# Designing a minibinder against ribosomal protein bS6

The target is small ribosomal subunit protein bS6 from an unclassified member of candidate division Zixibacteria.

Target sequence: MKKYETTFVLDSVLDNDSIEKEIKKVSDVITNSGGNIIKSEKWGIKRFAYPIAGKQQGFYTYIVFEGSPKTPQELEKIYKLNEACLRFLTVIHSGEEISAVTEKKPEVTTGAK

Starting binder: SEEELRRAYEEALAEVEKLSDPELREERIRNLREMYEEMRREGVSYRRARIIYLLQFPELRFEEQ

Backbone model:
């Protein structure tokens, strides 16, 4: 299992219920593939640097999950078929992250008691 | 940090400046600056900013550190 980050951009004309349905579809693909969602964040509407599919802005959602390499492939299939999905990106999560985590309790910090 | 966010913006700007059509290039520069200012006001982290720019400009290569 590896950690992945997937971010997708939905057409901002969707209302909140429709956005939730699309997020649930993505979440269901992850869990039905045996994956596990670690974080799901709505980043909200953000303006594009240039029009995408004639739209000037979109609704961004960011999900971190663990899963097999099949899960990113399945996500790309659903993103490509979804006309409301304007852009998408899935990458391997570097593992650092999440803001608060830092922690490995490094003894290196030594002294710290 | 703001410095990291500015660096992501500068990398995206370098890609936009490769456009040969001057009117399109200027439009995209303007929009890119507006994206930068919005992210700066919201405190968006460098990692999130890279994702946002990659969704617009998939050819960018943020190597970085």

All structures and effects on binding described here are computed predictions, not measurements.

## Helix 2 and the middle of helix 3

Together, E34V and I51S seem not to matter for predicted binding, so the starting design remains the reference, the best design so far. In binder helix 2, Val34 gives up the salt bridge from Glu34 to target Arg47. In helix 3, Ile51 lies against target Thr7, Trp43 and Tyr62, while the smaller serine reaches only Trp43. The interface apparently tolerates both losses.

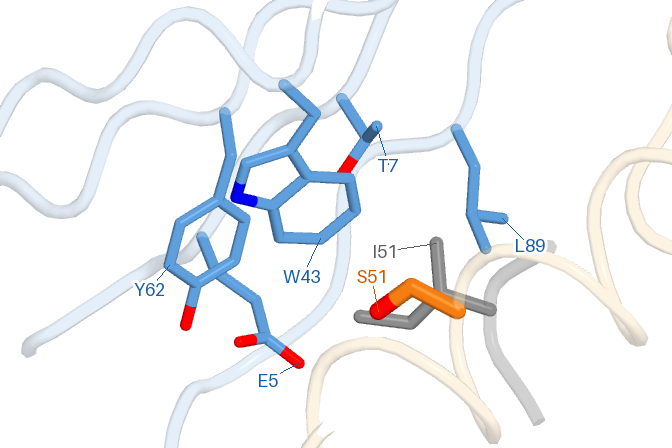
I51S beside target Thr7, Trp43 and Tyr62, with the old side chain gray, the new one orange and target residues blue. These views use one predicted model apiece and draw its polar contacts as dashes; the discussion ignores those that don't recur across predictions.

For R28Y with E34A, the computed verdict is inconsequential, and neither is kept. Binder Arg28 rests on the target's loop residues Ala49 and Tyr50, whereas tyrosine meets only Tyr50. The bridge to target Arg47 disappears again, suggesting that it is dispensable.

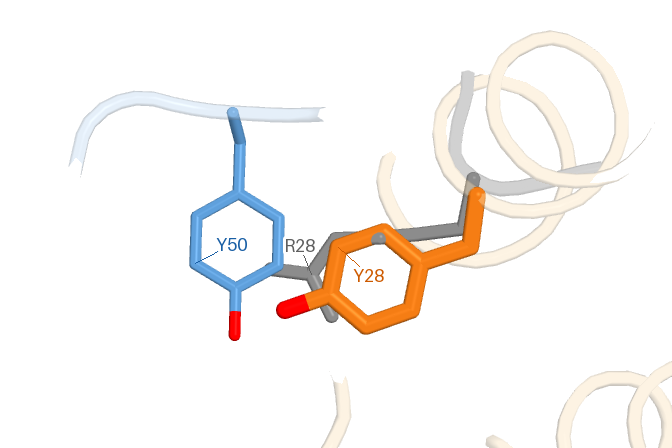
R28Y near target Tyr50, with the old binder overlaid on the new pose.

## Helix 3 and its flanking residues

With Q56N and L60I, predicted affinity rises, and this variant becomes the reference. Binder Gln56 lies along target Phe48, Ala49 and Tyr50 and hydrogen-bonds to that loop's backbone. The shorter asparagine loses some packing, retains backbone bonds with Ala49 and Tyr50, and adds a hydrogen bond to target Tyr60. The pose shifts, and binder Arg48 no longer sits near the like charge of target Lys39. Binder position 60 has no lasting contact either way, so Asn56 is the likelier contributor, though it is not tested alone.

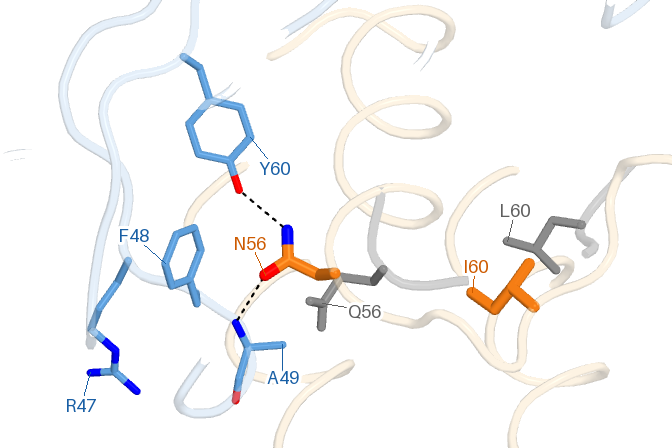
Q56N and L60I with target Phe48, Ala49 and Tyr60, the old binder overlaid on the new pose.

E42Q with N56Q seems to hurt predicted binding, and both are dropped. Neutral Gln42 only grazes target Lys46, with which binder Glu42 forms a salt bridge. In a shifted pose, the restored Gln56 regains target Phe48 but loses the bond to target Tyr60. Either loss could explain the decline.

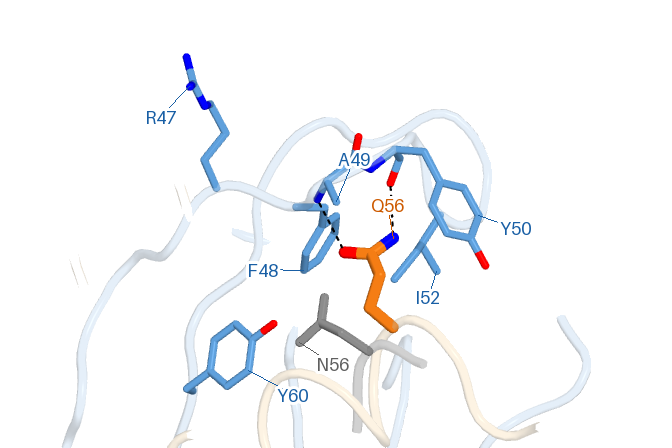
N56Q among target Phe48, Ala49, Tyr50 and Tyr60.

The computed verdict on E42R, R48E, I52K and P58M together is strongly detrimental. The variant cannot be placed reliably, so only the old contacts offer clues. The charge reversals would set binder Arg42 against target Lys46 and binder Glu48 against target Glu41, where the reference has salt bridges. Lys52 would bring charge to where isoleucine rests on target Trp43 and Lys46. Binder Pro58 has only a glancing contact with target Tyr50 to lose.

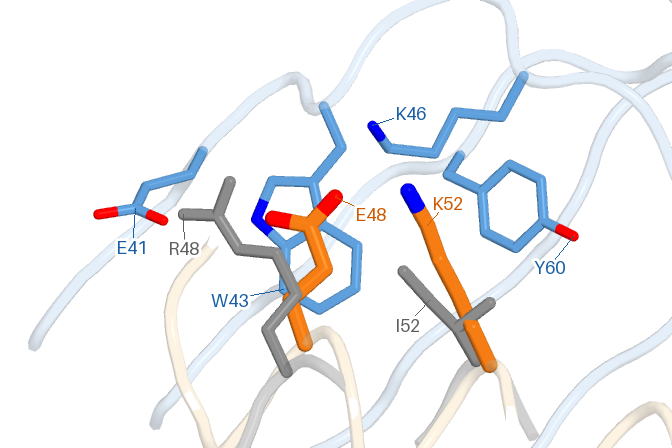
I52K and R48E overlaid on the earlier pose, near target Glu41, Trp43, Lys46 and Tyr60.

With R28E and E63Y, predicted affinity stays about level, and the reference stands. The pose shifts, with binder Glu28 still against target Tyr50 and now hydrogen-bonded to it. Binder position 63 trades a faint contact with target Ala100 for one with Val91. The extra hydrogen bond brings no evident net gain.

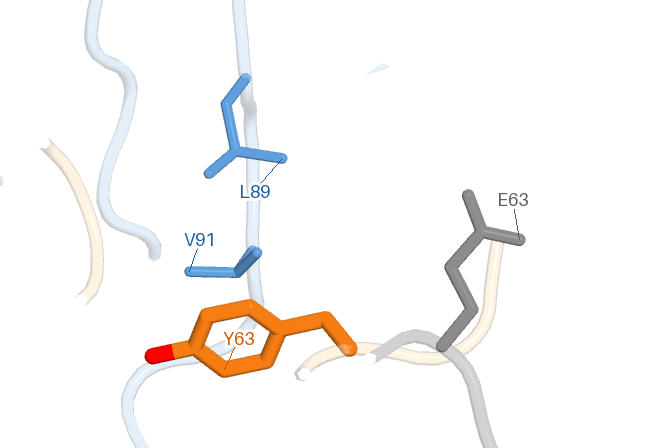
E63Y near target Leu89 and Val91, with the old binder overlaid on the new pose.

R48K with N56G seems to weaken predicted binding and yields no dependable pose. Lysine keeps the charge of binder Arg48 but lacks its flat guanidinium group, which may suit pairing with target Glu41 beside Trp43. Glycine removes the Asn56 side chain that bonds to the target, and may also loosen helix 3. Their effects cannot be separated.

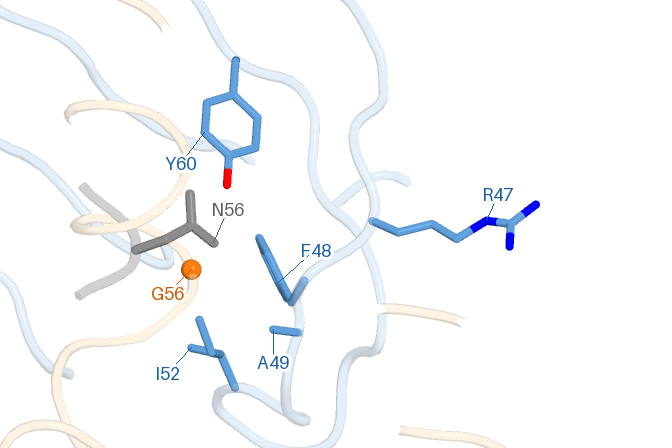
N56G beside target Phe48, Ala49 and Tyr60.

Combining R48E, L55F, P58Q and E59G is predicted to be strongly detrimental, and the binder's placement becomes uncertain. Binder Leu55 normally nestles among target Thr7, Tyr60, Arg87, Phe88 and Leu89, where phenylalanine may be too bulky. Glu48 again risks repulsion from target Glu41. Binder Pro58 and Glu59 only skim target Tyr50, making them less obvious causes.

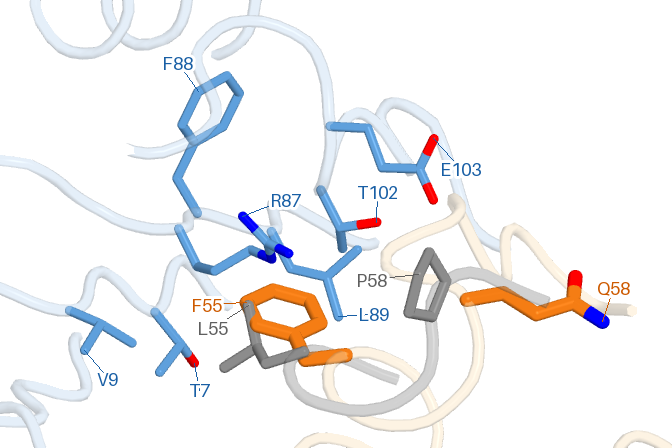
L55F and P58Q overlaid on the earlier pose, near target Thr7, Val9, Arg87, Phe88 and Leu89.

With L55P alone, predicted affinity sinks far below the reference, again without a reliable pose. This isolates binder position 55 as sensitive. Proline probably fills the leucine's site poorly, and it may distort helix 3 and disturb the backbone hydrogen bond to target Arg87.

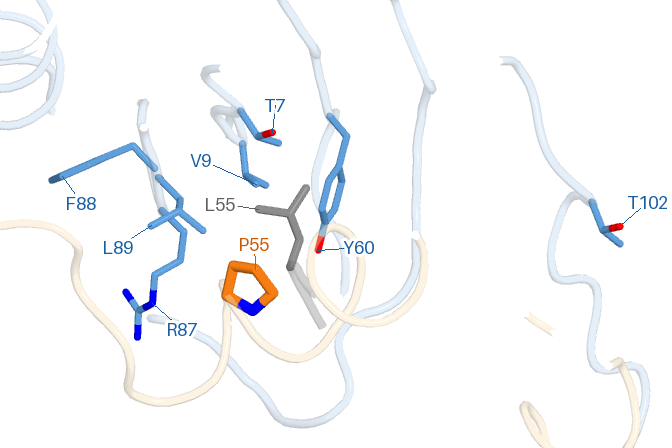
L55P among target Thr7, Tyr60, Arg87, Phe88 and Leu89.

## The binder's ends and the face of helix 2

L5A with E64G seems to help predicted binding, and both enter the reference. Neither binder position, in helix 1 and the tail respectively, holds a steady target contact before or after. The pose shifts and binder Arg48 loses its bridge to target Glu41, so the contacts do not explain the gain.

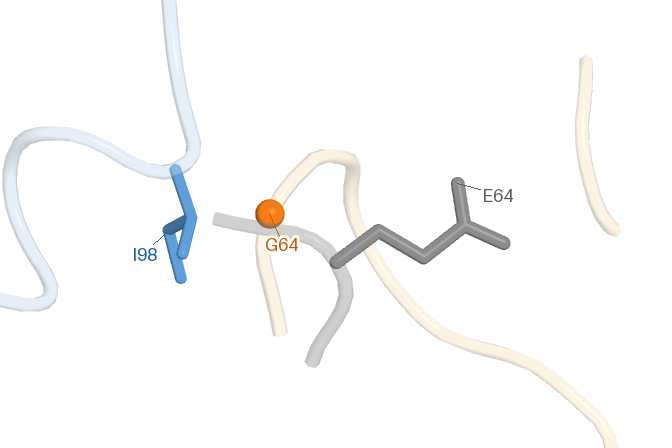
E64G near target Ile98, with the old binder overlaid on the new pose.

For M35A with E63R, the computed verdict is detrimental. Binder Met35 reaches from helix 2 to target Ala49, a contact that alanine lacks in the shifted pose. Neither glutamate nor arginine at binder position 63 engages the target, so lost methionine packing is a plausible, unproven cause.

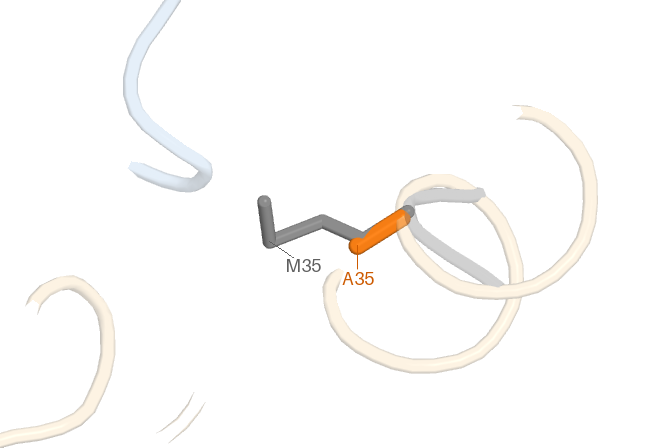
M35A with the old binder overlaid on the new pose and no target residue close enough to draw.

The M39L variant's predicted affinity rises above the reference, and the substitution is carried forward. Binder Met39 has no persistent target contact, and leucine merely brushes target Lys46. That hardly explains the improvement, though leucine might settle helix 2 better within the binder.

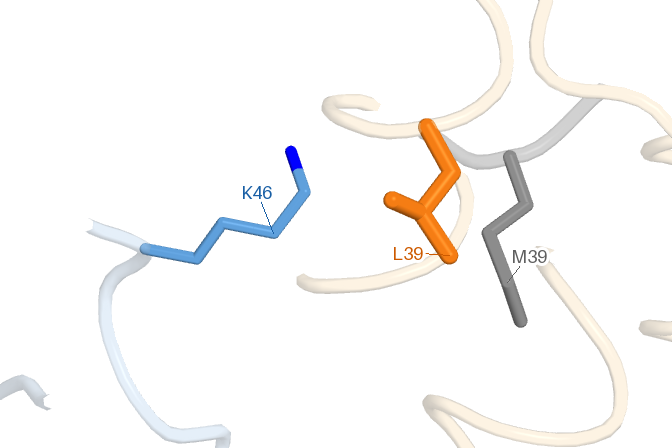
M39L near target Lys46.

N31L, R48Y, F57L and Q65K together seem to hurt predicted binding greatly. Binder Asn31 and Phe57 each touch target Ala49 and Tyr50; Leu31 keeps only Ala49, and Leu57 neither. Binder Tyr48 retains target Trp43 and replaces a like-charge encounter with Lys46 by packing and a hydrogen bond, while position 65 stays unengaged.

As the pose shifts, binder Ile52 gains target Tyr60, but binder Arg28, Met35 and Glu42 lose their contacts with target Tyr50, Phe48 and Lys46, respectively. The losses around the target loop appear to outweigh the gains.

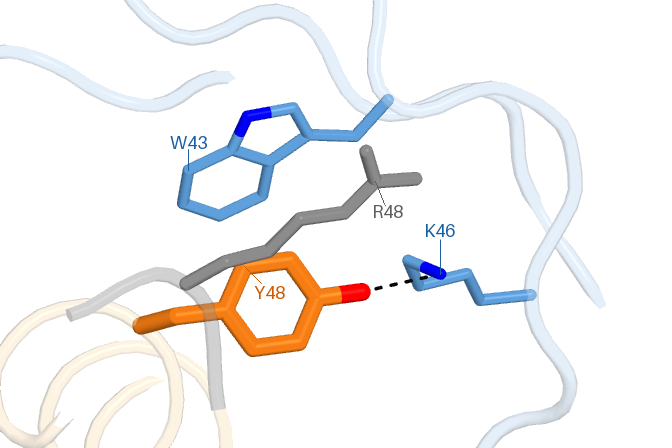
R48Y beside target Trp43 and Lys46.

N31Q alone is predicted to be inconsequential and is not retained. The longer amide stays against target Tyr50 but leaves Ala49, suggesting that this position need not touch both.

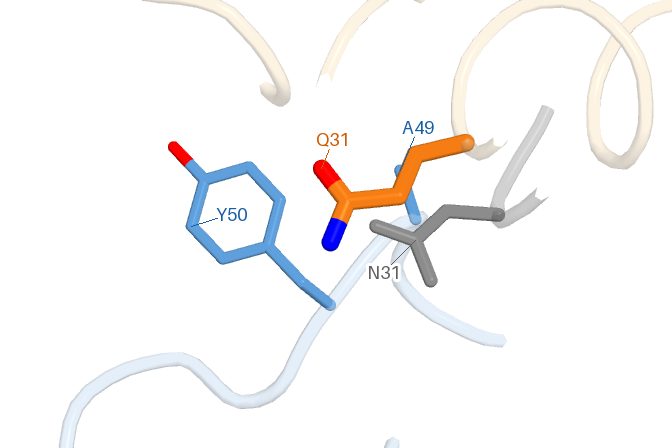
N31Q beside target Ala49 and Tyr50.

The E38R variant's expected affinity stays roughly level, leaving the reference unchanged. Binder Glu38 scarcely reaches target Arg47, whereas arginine lies against it and hydrogen-bonds to the backbone of target Arg47 and Phe48. Bringing two positive charges together may cancel that benefit.

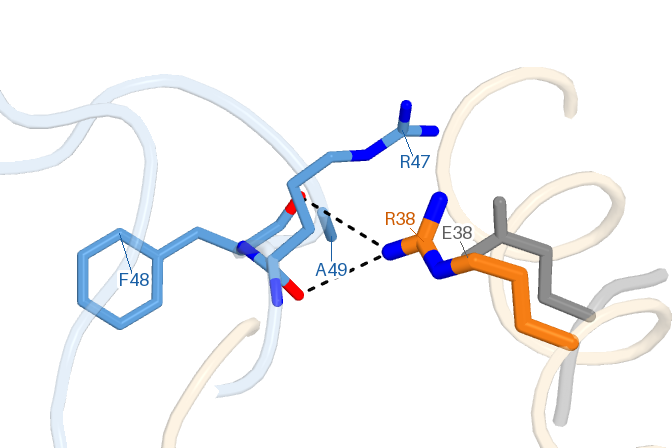
E38R beside target Arg47, Phe48 and Ala49.

## The interface rim and the loop between helices 2 and 3

N31Q, A49L, R50Q and E63A together seem to improve predicted binding, and all are kept. Binder Gln31 again touches only target Tyr50, and Gln50 gives up the salt bridge from Arg50 to target Glu103. Binder positions 49 and 63 have no stable target contact in either form. Since N31Q alone changes little, the other substitutions probably contribute, but the contacts do not show how.

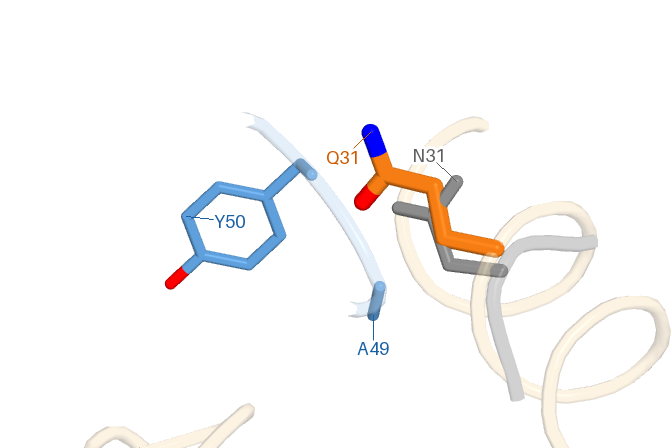
N31Q with target Ala49 and Tyr50.

The computed verdict on V44D is beneficial, making it the new reference. Binder Val44, in the loop before helix 3, has no lasting target contact, while aspartate forms a salt bridge with target Lys46. Binder Glu42 also pairs with that lysine, so the gain plausibly comes from a better charge match.

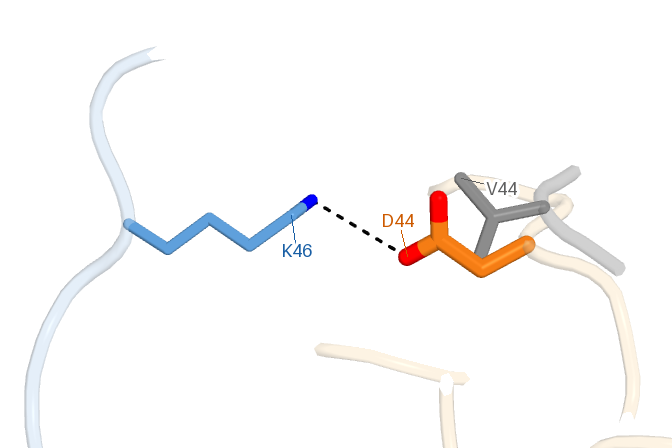
V44D beside target Lys46.

## The whole interface

The V44D variant is the best design overall, with predicted binding far better than the start. It carries L5A, N31Q, M39L, V44D, A49L, R50Q, Q56N, L60I, E63A and E64G, and its interface is modelled with confidence.

Final binder: SEEEARRAYEEALAEVEKLSDPELREERIRQLREMYEELRREGDSYRRLQIIYLLNFPEIRFAGQ

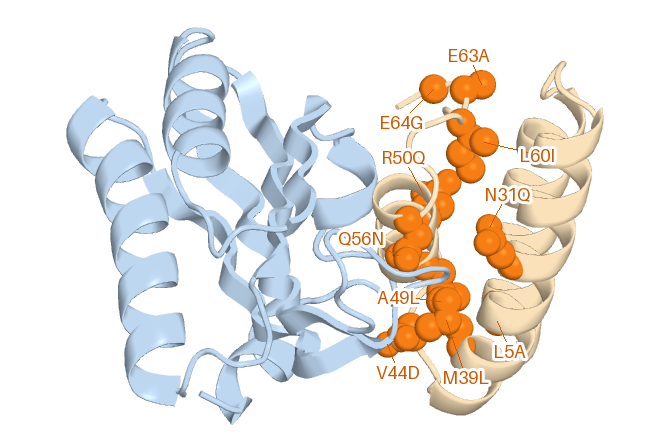
The final complex, with the target pale blue, the binder pale orange and side chains that differ from the start as orange spheres.

The predictions favor an aliphatic face on helix 3, with binder Ile51, Ile52, Leu54 and Leu55 covering the target strands around Thr7, Trp43, Tyr60 and Leu89. The case for keeping Leu55 is the most direct, while position 51 tolerates serine in the one variant that tests it.

At the target loop from Phe48 to Tyr50, they favor a short hydrogen-bonding amide at binder position 56, supported by hydrophobic Met35 and Phe57. They also favor acids at binder positions 42 and 44, facing target Lys46. Binder Arg47 and Arg48 pair with target Glu5 and Glu41 in the final model. Every variant replacing Arg48 fares worse, although each carries other substitutions too.

Binder positions 28, 34 and 38 appear permissive, and extra hydrogen bonds at 28 or 38 bring no clear predicted gain. The predictions argue against proline at position 55 and, less certainly because the substitutions come in groups, against phenylalanine there, lysine at 52, reversed charges at 42 or 48, and trimming the side chains at 35 and 57 or removing the one at 56.